Side-chain swaps in a minibinder against nucleoside diphosphate kinase

The target was nucleoside diphosphate kinase.

Target sequence: MATERTYIMVKPDGVERRLTGEIIRRFENRGLTLVGLKMLIPTRETAEKHYAVHNTKPFFGELVDFVTSGPVVAMVWEGPDAVKLTRQMIGATKPADALPGTIRGDFTCDMLLNLIHGSDAPETAAEEIALWFGENGLAR

Starting binder sequence: GVDEADLEGLSPRERREFLRRELRKARSMKYGMITIMAEGPPEDYPEAFVMYEAMKREIRRIRRLLRQ

Predicted starting complex, target first:
Amino acid sequence: MATERTYIMVKPDGVERRLTGEIIRRFENRGLTLVGLKMLIPTRETAEKHYAVHNTKPFFGELVDFVTSGPVVAMVWEGPDAVKLTRQMIGATKPADALPGTIRGDFTCDMLLNLIHGSDAPETAAEEIALWFGENGLAR
Amino acid sequence: GVDEADLEGLSPRERREFLRRELRKARSMKYGMITIMAEGPPEDYPEAFVMYEAMKREIRRIRRLLRQ
Repeated sequence: MATERTYIMVKPDGVERRLTGEIIRRFENRGLTLVGLKMLIPTRETAEKHYAVHNTKPFFGELVDFVTSGPVVAMVWEGPDAVKLTRQMIGATKPADALPGTIRGDFTCDMLLNLIHGSDAPETAAEEIALWFGENGLAR
Repeated sequence: GVDEADLEGLSPRERREFLRRELRKARSMKYGMITIMAEGPPEDYPEAFVMYEAMKREIRRIRRLLRQ
């Protein structure tokens, strides 16, 4: 299989819960390669671009407020089928649907979920990597 | 949700503590619904939207009660 890259972000609640190290451990143990890593408080401009598909939704401002509310850890991971693989490892968005063994299934049971973002498609991953890391922000 | 029966017999301190606890629950549920709407399967969106709107109303009501 051709290798691909995906954007992964530990959200402010995941950082506050000190889950960044465990998340990195799981992806590395699965054999994925870390190719970009930074911690930041997102600007509103970046967060608005990240969630632009929702910019006409009534919850848009609240979504942006949340992701800009504290530090996040932005990452790029590389491997065969990395977009699908990382989303399987992350688990379903609803707590009751997130299987044991997934990040969400192991560490959440409440509705304020969800610790982590992963790109949902290769096209989205490319856009998110460019947005968060720019042209020269990756280590490889 | 908070109803008037939940507040009966509470001291002013107990009332504030109860209302703050209920506010945290409502906010947590609201963000859960936002996450479902933004990242979850499309079939979950309509129910999540109804609950999201309900939680917004409950938050406003609780904030009003806290100002009393």

All structures and changes in binding described here were computed, and none was measured.

Upon M37I, in the binder's first helix, the complex was predicted to form less readily than with the starting design, which remained the reference. Isoleucine met target Phe59 as methionine had, and binder Ala38 gained contact with target Leu63. However, binder Tyr45 lost target Phe59 and binder Tyr52 no longer rested against target Glu62, so the branched side chain may have disturbed its neighbours.

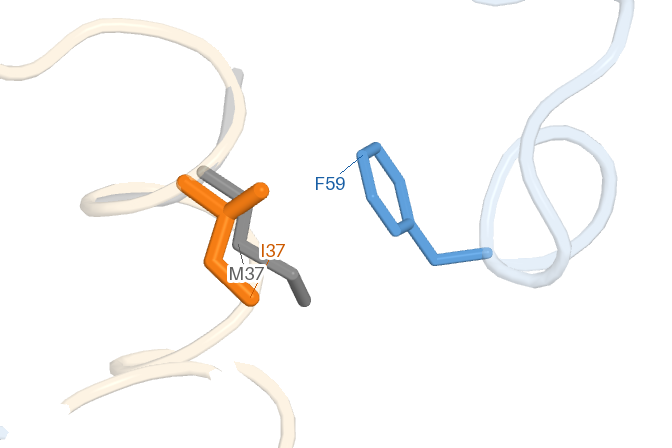
M37I beside target Phe59, with the old side chain gray, the new one orange and target residues blue. Each close-up shows one of several predicted models, with close polar atoms joined by dashes; the text counts only contacts that most of the models share.

With T35F, also in the first helix, the expected result was an improvement in binding. Threonine had lain against target Asn114 alone, whereas phenylalanine also reached Lys11, Leu63 and Phe66. The ring probably filled a partly hydrophobic space that threonine was too small to occupy. This candidate became the reference.

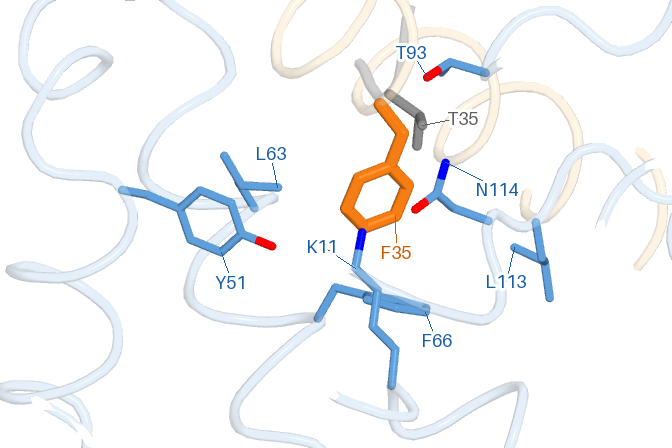
T35F with target Lys11, Leu63, Phe66 and Asn114.

Next to the new reference, the G32Y+F35Y candidate was predicted to bind worse. Binder Tyr32 touched target Pro95, Met111 and Leu112 but lacked glycine's backbone hydrogen bond to Leu112. Binder Tyr35 left target Lys11, Leu63 and Phe66 for Thr93 and a hydrogen bond to Arg104. Either first-helix swap could have been responsible, and neither was kept.

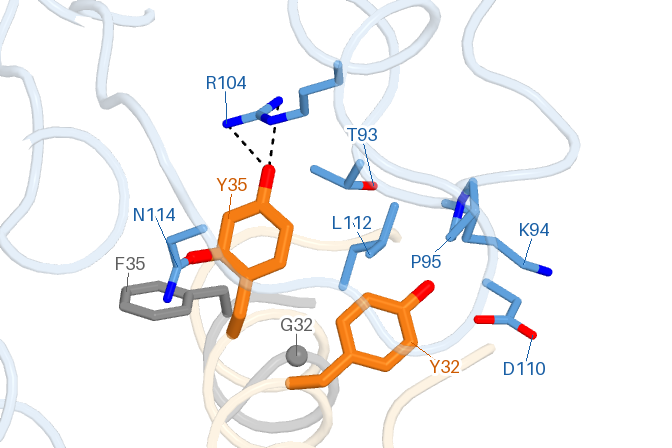
G32Y+F35Y with target Thr93, Pro95, Arg104, Leu112 and Asn114.

I36V+A38K, in the same helix, was judged a large loss for predicted binding. The shorter Val36 only grazed target Thr93 and Lys94. Binder Lys38 added contacts with target Tyr51 and Leu63 but lacked alanine's backbone hydrogen bond to His54, and binder Glu39 lost its salt bridges to target Lys11 and Arg104. A long, charged side chain may have crowded the site.

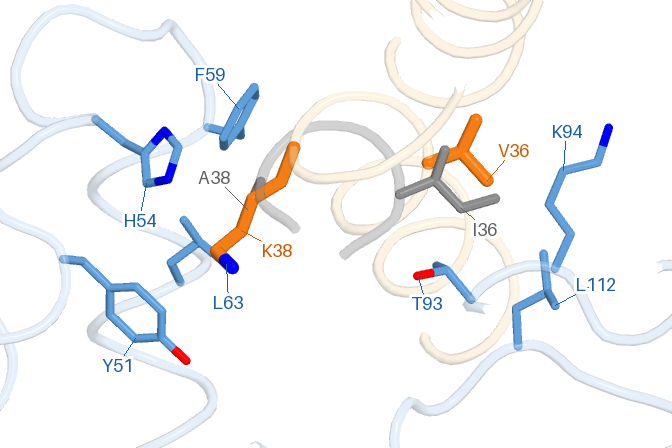
I36V+A38K with target Tyr51, His54, Phe59, Leu63, Thr93 and Lys94.

The sequence containing E39K was predicted to bind more loosely. Glutamate at this first-helix position had paired with target Lys11 and Arg104, while lysine only brushed His117 and Asp120. The reversal presumably replaced attraction to these basic residues with repulsion.

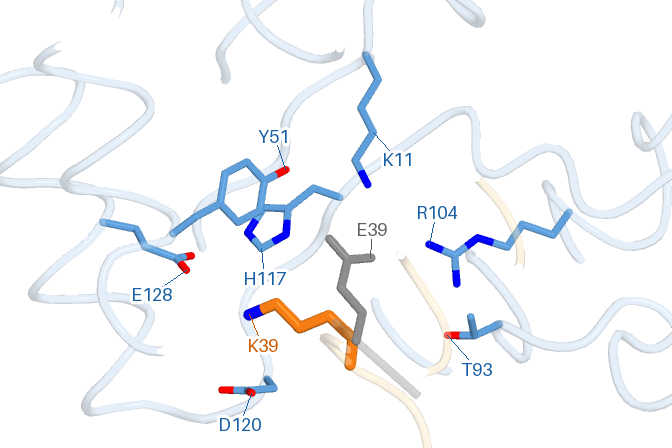
E39K with target Lys11, Arg104, His117 and Asp120.

Upon A38I+E39F, the modelled complex formed far less readily. Binder Ile38 reached target Leu63 but lost the backbone hydrogen bond to His54, and binder Phe39 exchanged the salt bridges for a glancing contact with target Thr93. Binder Ile34, Phe35 and Tyr45 also lost contacts, suggesting that the added bulk had shifted the binder.

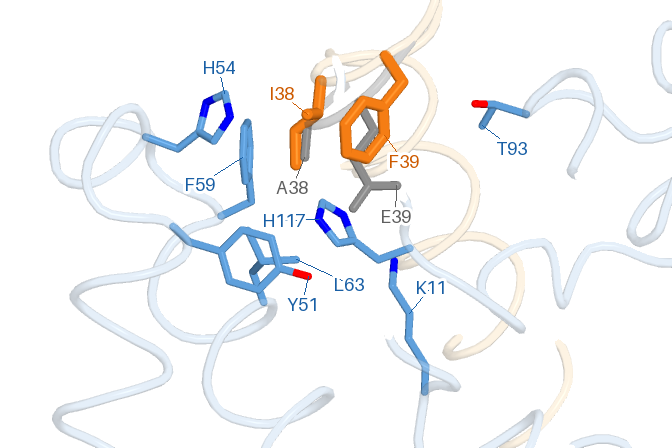
A38I+E39F with target Lys11, His54, Phe59, Leu63 and Thr93.

With I62V, in the binder's second helix, the expected result was essentially no change in binding. Neither side chain made lasting contact with the target, which probably explained why trimming a carbon mattered so little. The reference kept isoleucine.

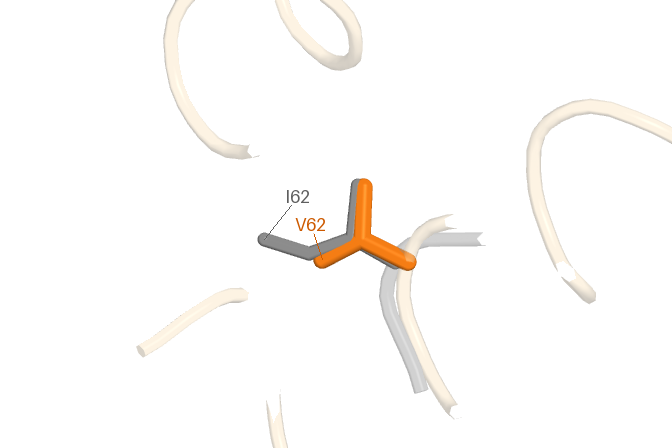
I62V, with no target residue near enough to be drawn.

Next to the reference, the M37Q+K56R candidate was computed to bind worse. Binder Gln37 still touched target Phe59, but binder Tyr45 again lost that ring. In the second helix, Arg56 turned lysine's faint contact with target Glu62 into a salt bridge. Binder Glu39 gained hydrogen bonds to target Tyr51 and His117 but lost its bridge to Arg104. The new polar contacts apparently did not cover the losses.

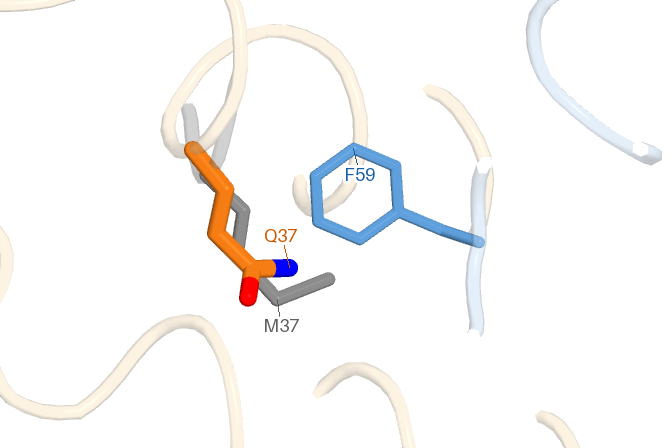
M37Q beside target Phe59.

M29V+E39F was judged roughly neutral for predicted binding and was not adopted. In the first helix, Val29 kept little of methionine's contact with target Leu112. Binder Phe39 gave up the salt bridges but, with Ala38 in place, settled against target Tyr51, Leu63 and Thr93 and made a backbone hydrogen bond to Thr93. Binder Tyr31 gained a hydrogen bond to the backbone of target Glu62. These gains may have offset the missing charge pairs.

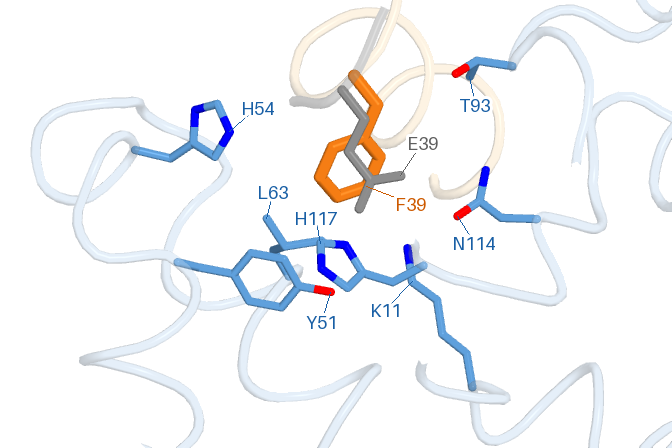
E39F with target Lys11, Tyr51, Leu63 and Thr93.

The sequence containing S28Q+M37V was predicted to bind more loosely. In the first helix, Gln28 added target Met111 to serine's contact with Leu113, and Val37 still met target Phe59. As with the other replacements of Met37, binder Tyr45 lost Phe59, hinting that methionine helped to seat the tyrosine.

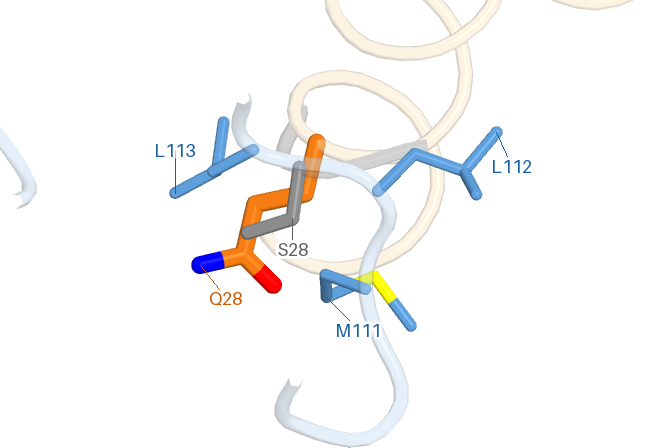
S28Q with target Met111, Leu112 and Leu113.

Upon F35V+D44E, the complex was expected to form less readily. Binder Val35 kept target Asn114 but lost Lys11, Leu63 and Phe66, although binder Met33 and Ile36 gained target Met111. In the second helix, Glu44 remained near the like charge of target Asp97, as aspartate had. Removal of the ring seemed the likelier cause.

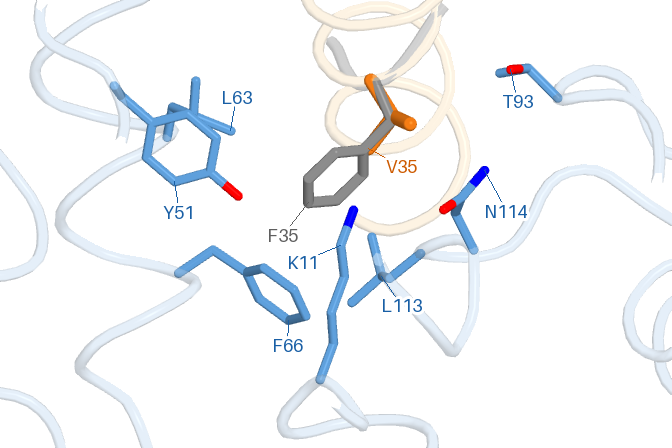
F35V with target Lys11, Leu63, Phe66 and Asn114.

With I36H+Y52H, the predicted result was a loss of binding. Binder His36 hydrogen-bonded to target Thr93 and touched Lys94 and Met111. In the second helix, His52 kept tyrosine's hydrogen bond to target Glu62 but no longer lay against that residue or Phe59. The smaller, more polar ring may have covered this surface poorly.

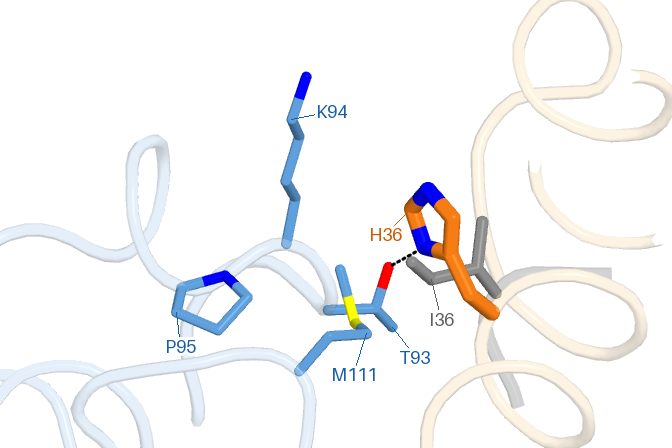
I36H with target Thr93, Lys94 and Met111.

Next to the reference, the I34F+E39T candidate was predicted to bind far worse. In the first helix, Ile34 had nestled against target Phe59, Glu62 and Leu63, and Glu39 had paired with target Lys11 and Arg104. The candidate could not be placed reliably on the target, so its contacts offered no explanation.

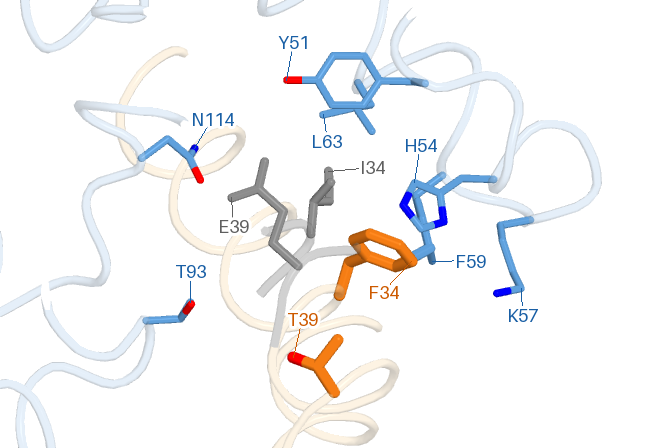
I34F+E39T with target Tyr51, His54, Phe59, Leu63 and Thr93.

F35R was judged a loss for predicted binding. Arginine kept target Asn114 and hydrogen-bonded to the backbone of Met111 and Leu112, but abandoned Lys11, Leu63 and Phe66. Those bonds were apparently a poor exchange for burying a nonpolar ring.

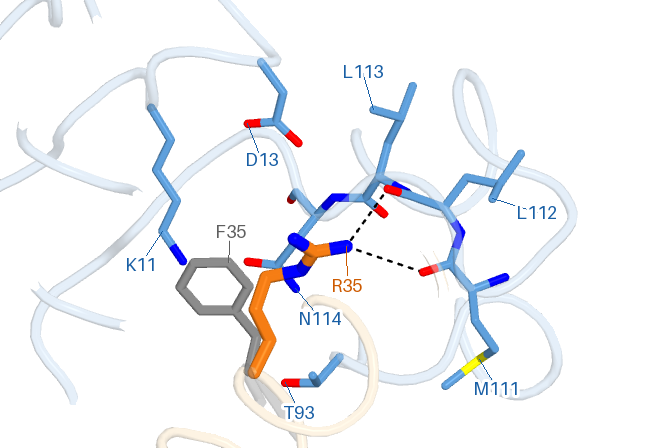
F35R with target Lys11, Met111, Leu112 and Asn114.

The sequence containing K30H+E39Y was computed to bind more loosely. In the first helix, His30 made a hydrogen bond to target Glu62 in place of lysine's salt bridge, and Tyr39 rested on target Tyr51 without glutamate's charge pairs. Binder Phe35 also lost target Lys11, and binder Ala38 lost its backbone bond to target His54. Either swap could have contributed.

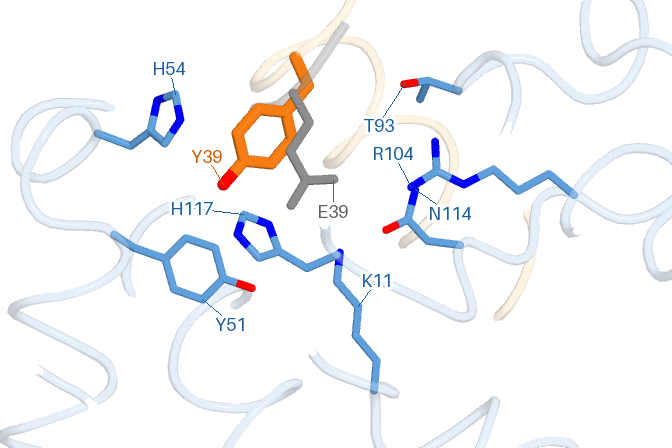
E39Y with target Lys11, Tyr51, His54 and Arg104.

Upon I36V+Y52W, the complex was predicted to form more readily. Binder Val36 kept target Lys94 but released Thr93. Binder Trp52 preserved tyrosine's contacts with target Phe59 and Glu62, including the hydrogen bond, and extended to Pro58. Binder Glu39 gained a hydrogen bond to target Tyr51. The broader ring plausibly helped, although neither swap was tested alone. Both were carried into the new reference.

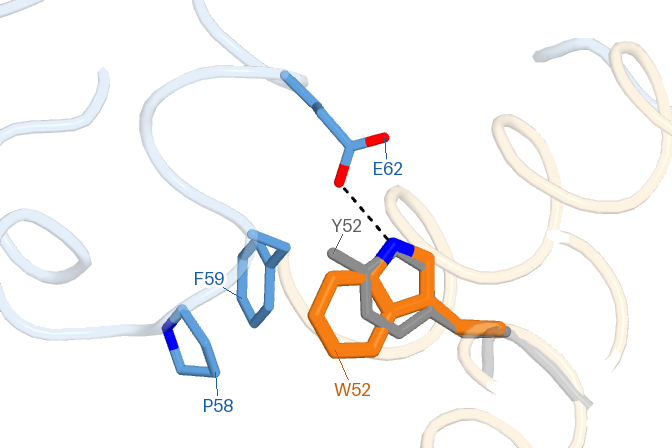
Y52W with target Pro58, Phe59 and Glu62.

With F35V alone on this background, the expected result was a large loss of binding. Valine again retained only target Asn114. Binder Ser28 and Glu39 lost hydrogen bonds to the target's Leu112 backbone and Tyr51, respectively, and binder Val36 lost target Lys94. The phenylalanine thus appeared to steady neighbouring contacts as well as making its own.

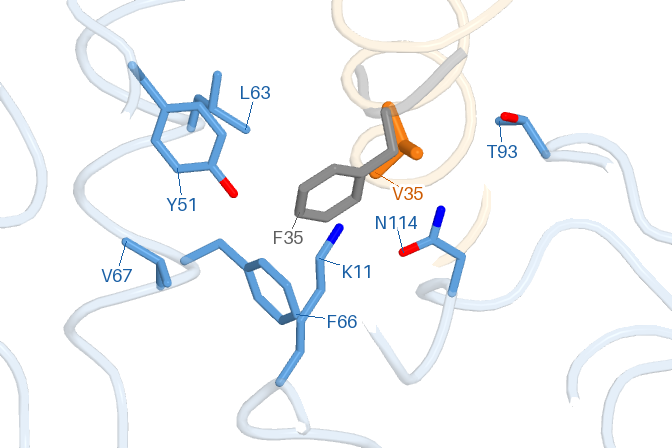
F35V with target Lys11, Leu63, Phe66 and Asn114.

Next to the reference, the A38G candidate was predicted to bind far worse. Glycine kept the backbone hydrogen bond to target His54 but lost alanine's nonpolar contacts with His54 and Phe59. The methyl group probably filled a snug space, and glycine may also have destabilized the helix.

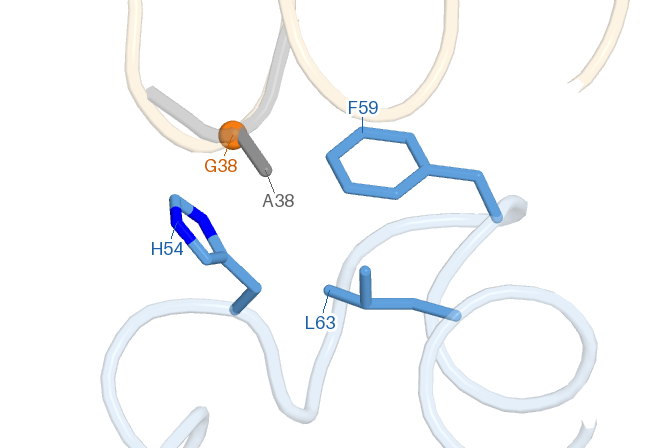
A38G with target His54, Phe59 and Leu63.

E39T+W52M was judged a large loss for predicted binding. Binder Thr39 hydrogen-bonded to target Thr93 but lost glutamate's links to Lys11, Arg104 and Tyr51. Binder Met52 only skimmed target Phe59 and Glu62, without tryptophan's hydrogen bond or its reach to Pro58. Both sites lost contacts, so their shares could not be separated.

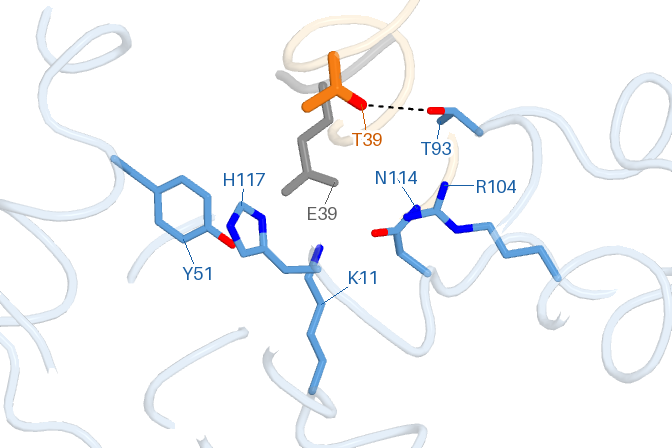
E39T with target Lys11, Tyr51, Thr93 and Arg104.

The best design overall carried T35F+I36V+Y52W. It was predicted to bind far better than the starting design, and its interface was modelled with confidence.

Final binder sequence: GVDEADLEGLSPRERREFLRRELRKARSMKYGMIFVMAEGPPEDYPEAFVMWEAMKREIRRIRRLLRQ

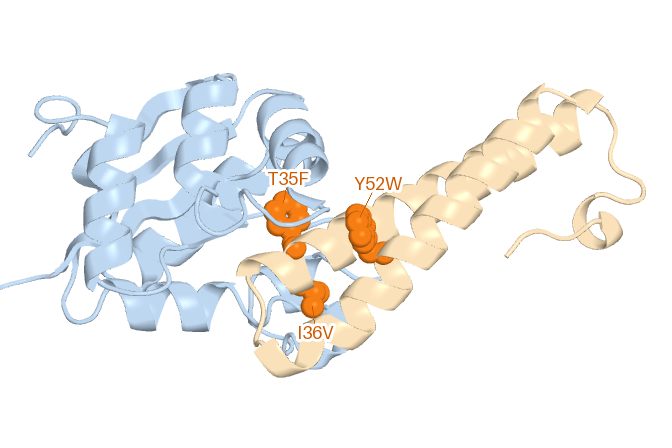
The whole final complex, with the target pale blue, the binder pale orange and side chains that differ from the start as orange spheres.

Taken together, the predictions favored a nonpolar core on the binder's first helix. Position 35 was best served by phenylalanine, reaching target Lys11, Leu63, Phe66 and Asn114; threonine, valine and arginine fared worse, as did tyrosine in a paired swap. Position 38 favored alanine against target His54 and Phe59, with glycine apparently too small and lysine or isoleucine, tested only in pairs, probably too large. Ile34 and Met37 also lay against target Phe59, and every candidate that replaced either was predicted to bind worse.

Around that core, the predictions favored glutamate at binder position 39, facing target Lys11, Arg104 and Tyr51, and disfavored lysine there, although phenylalanine was tolerated in one pairing. They also favored a large aromatic hydrogen-bond donor at binder position 52, over target Pro58, Phe59 and Glu62, with tryptophan doing best alongside Val36. Binder Lys30 supplied a salt bridge to target Glu62 throughout the successive references. Swaps that gained polar contacts while giving up nonpolar ones around target Phe59, Leu63 and Phe66 were generally disfavored.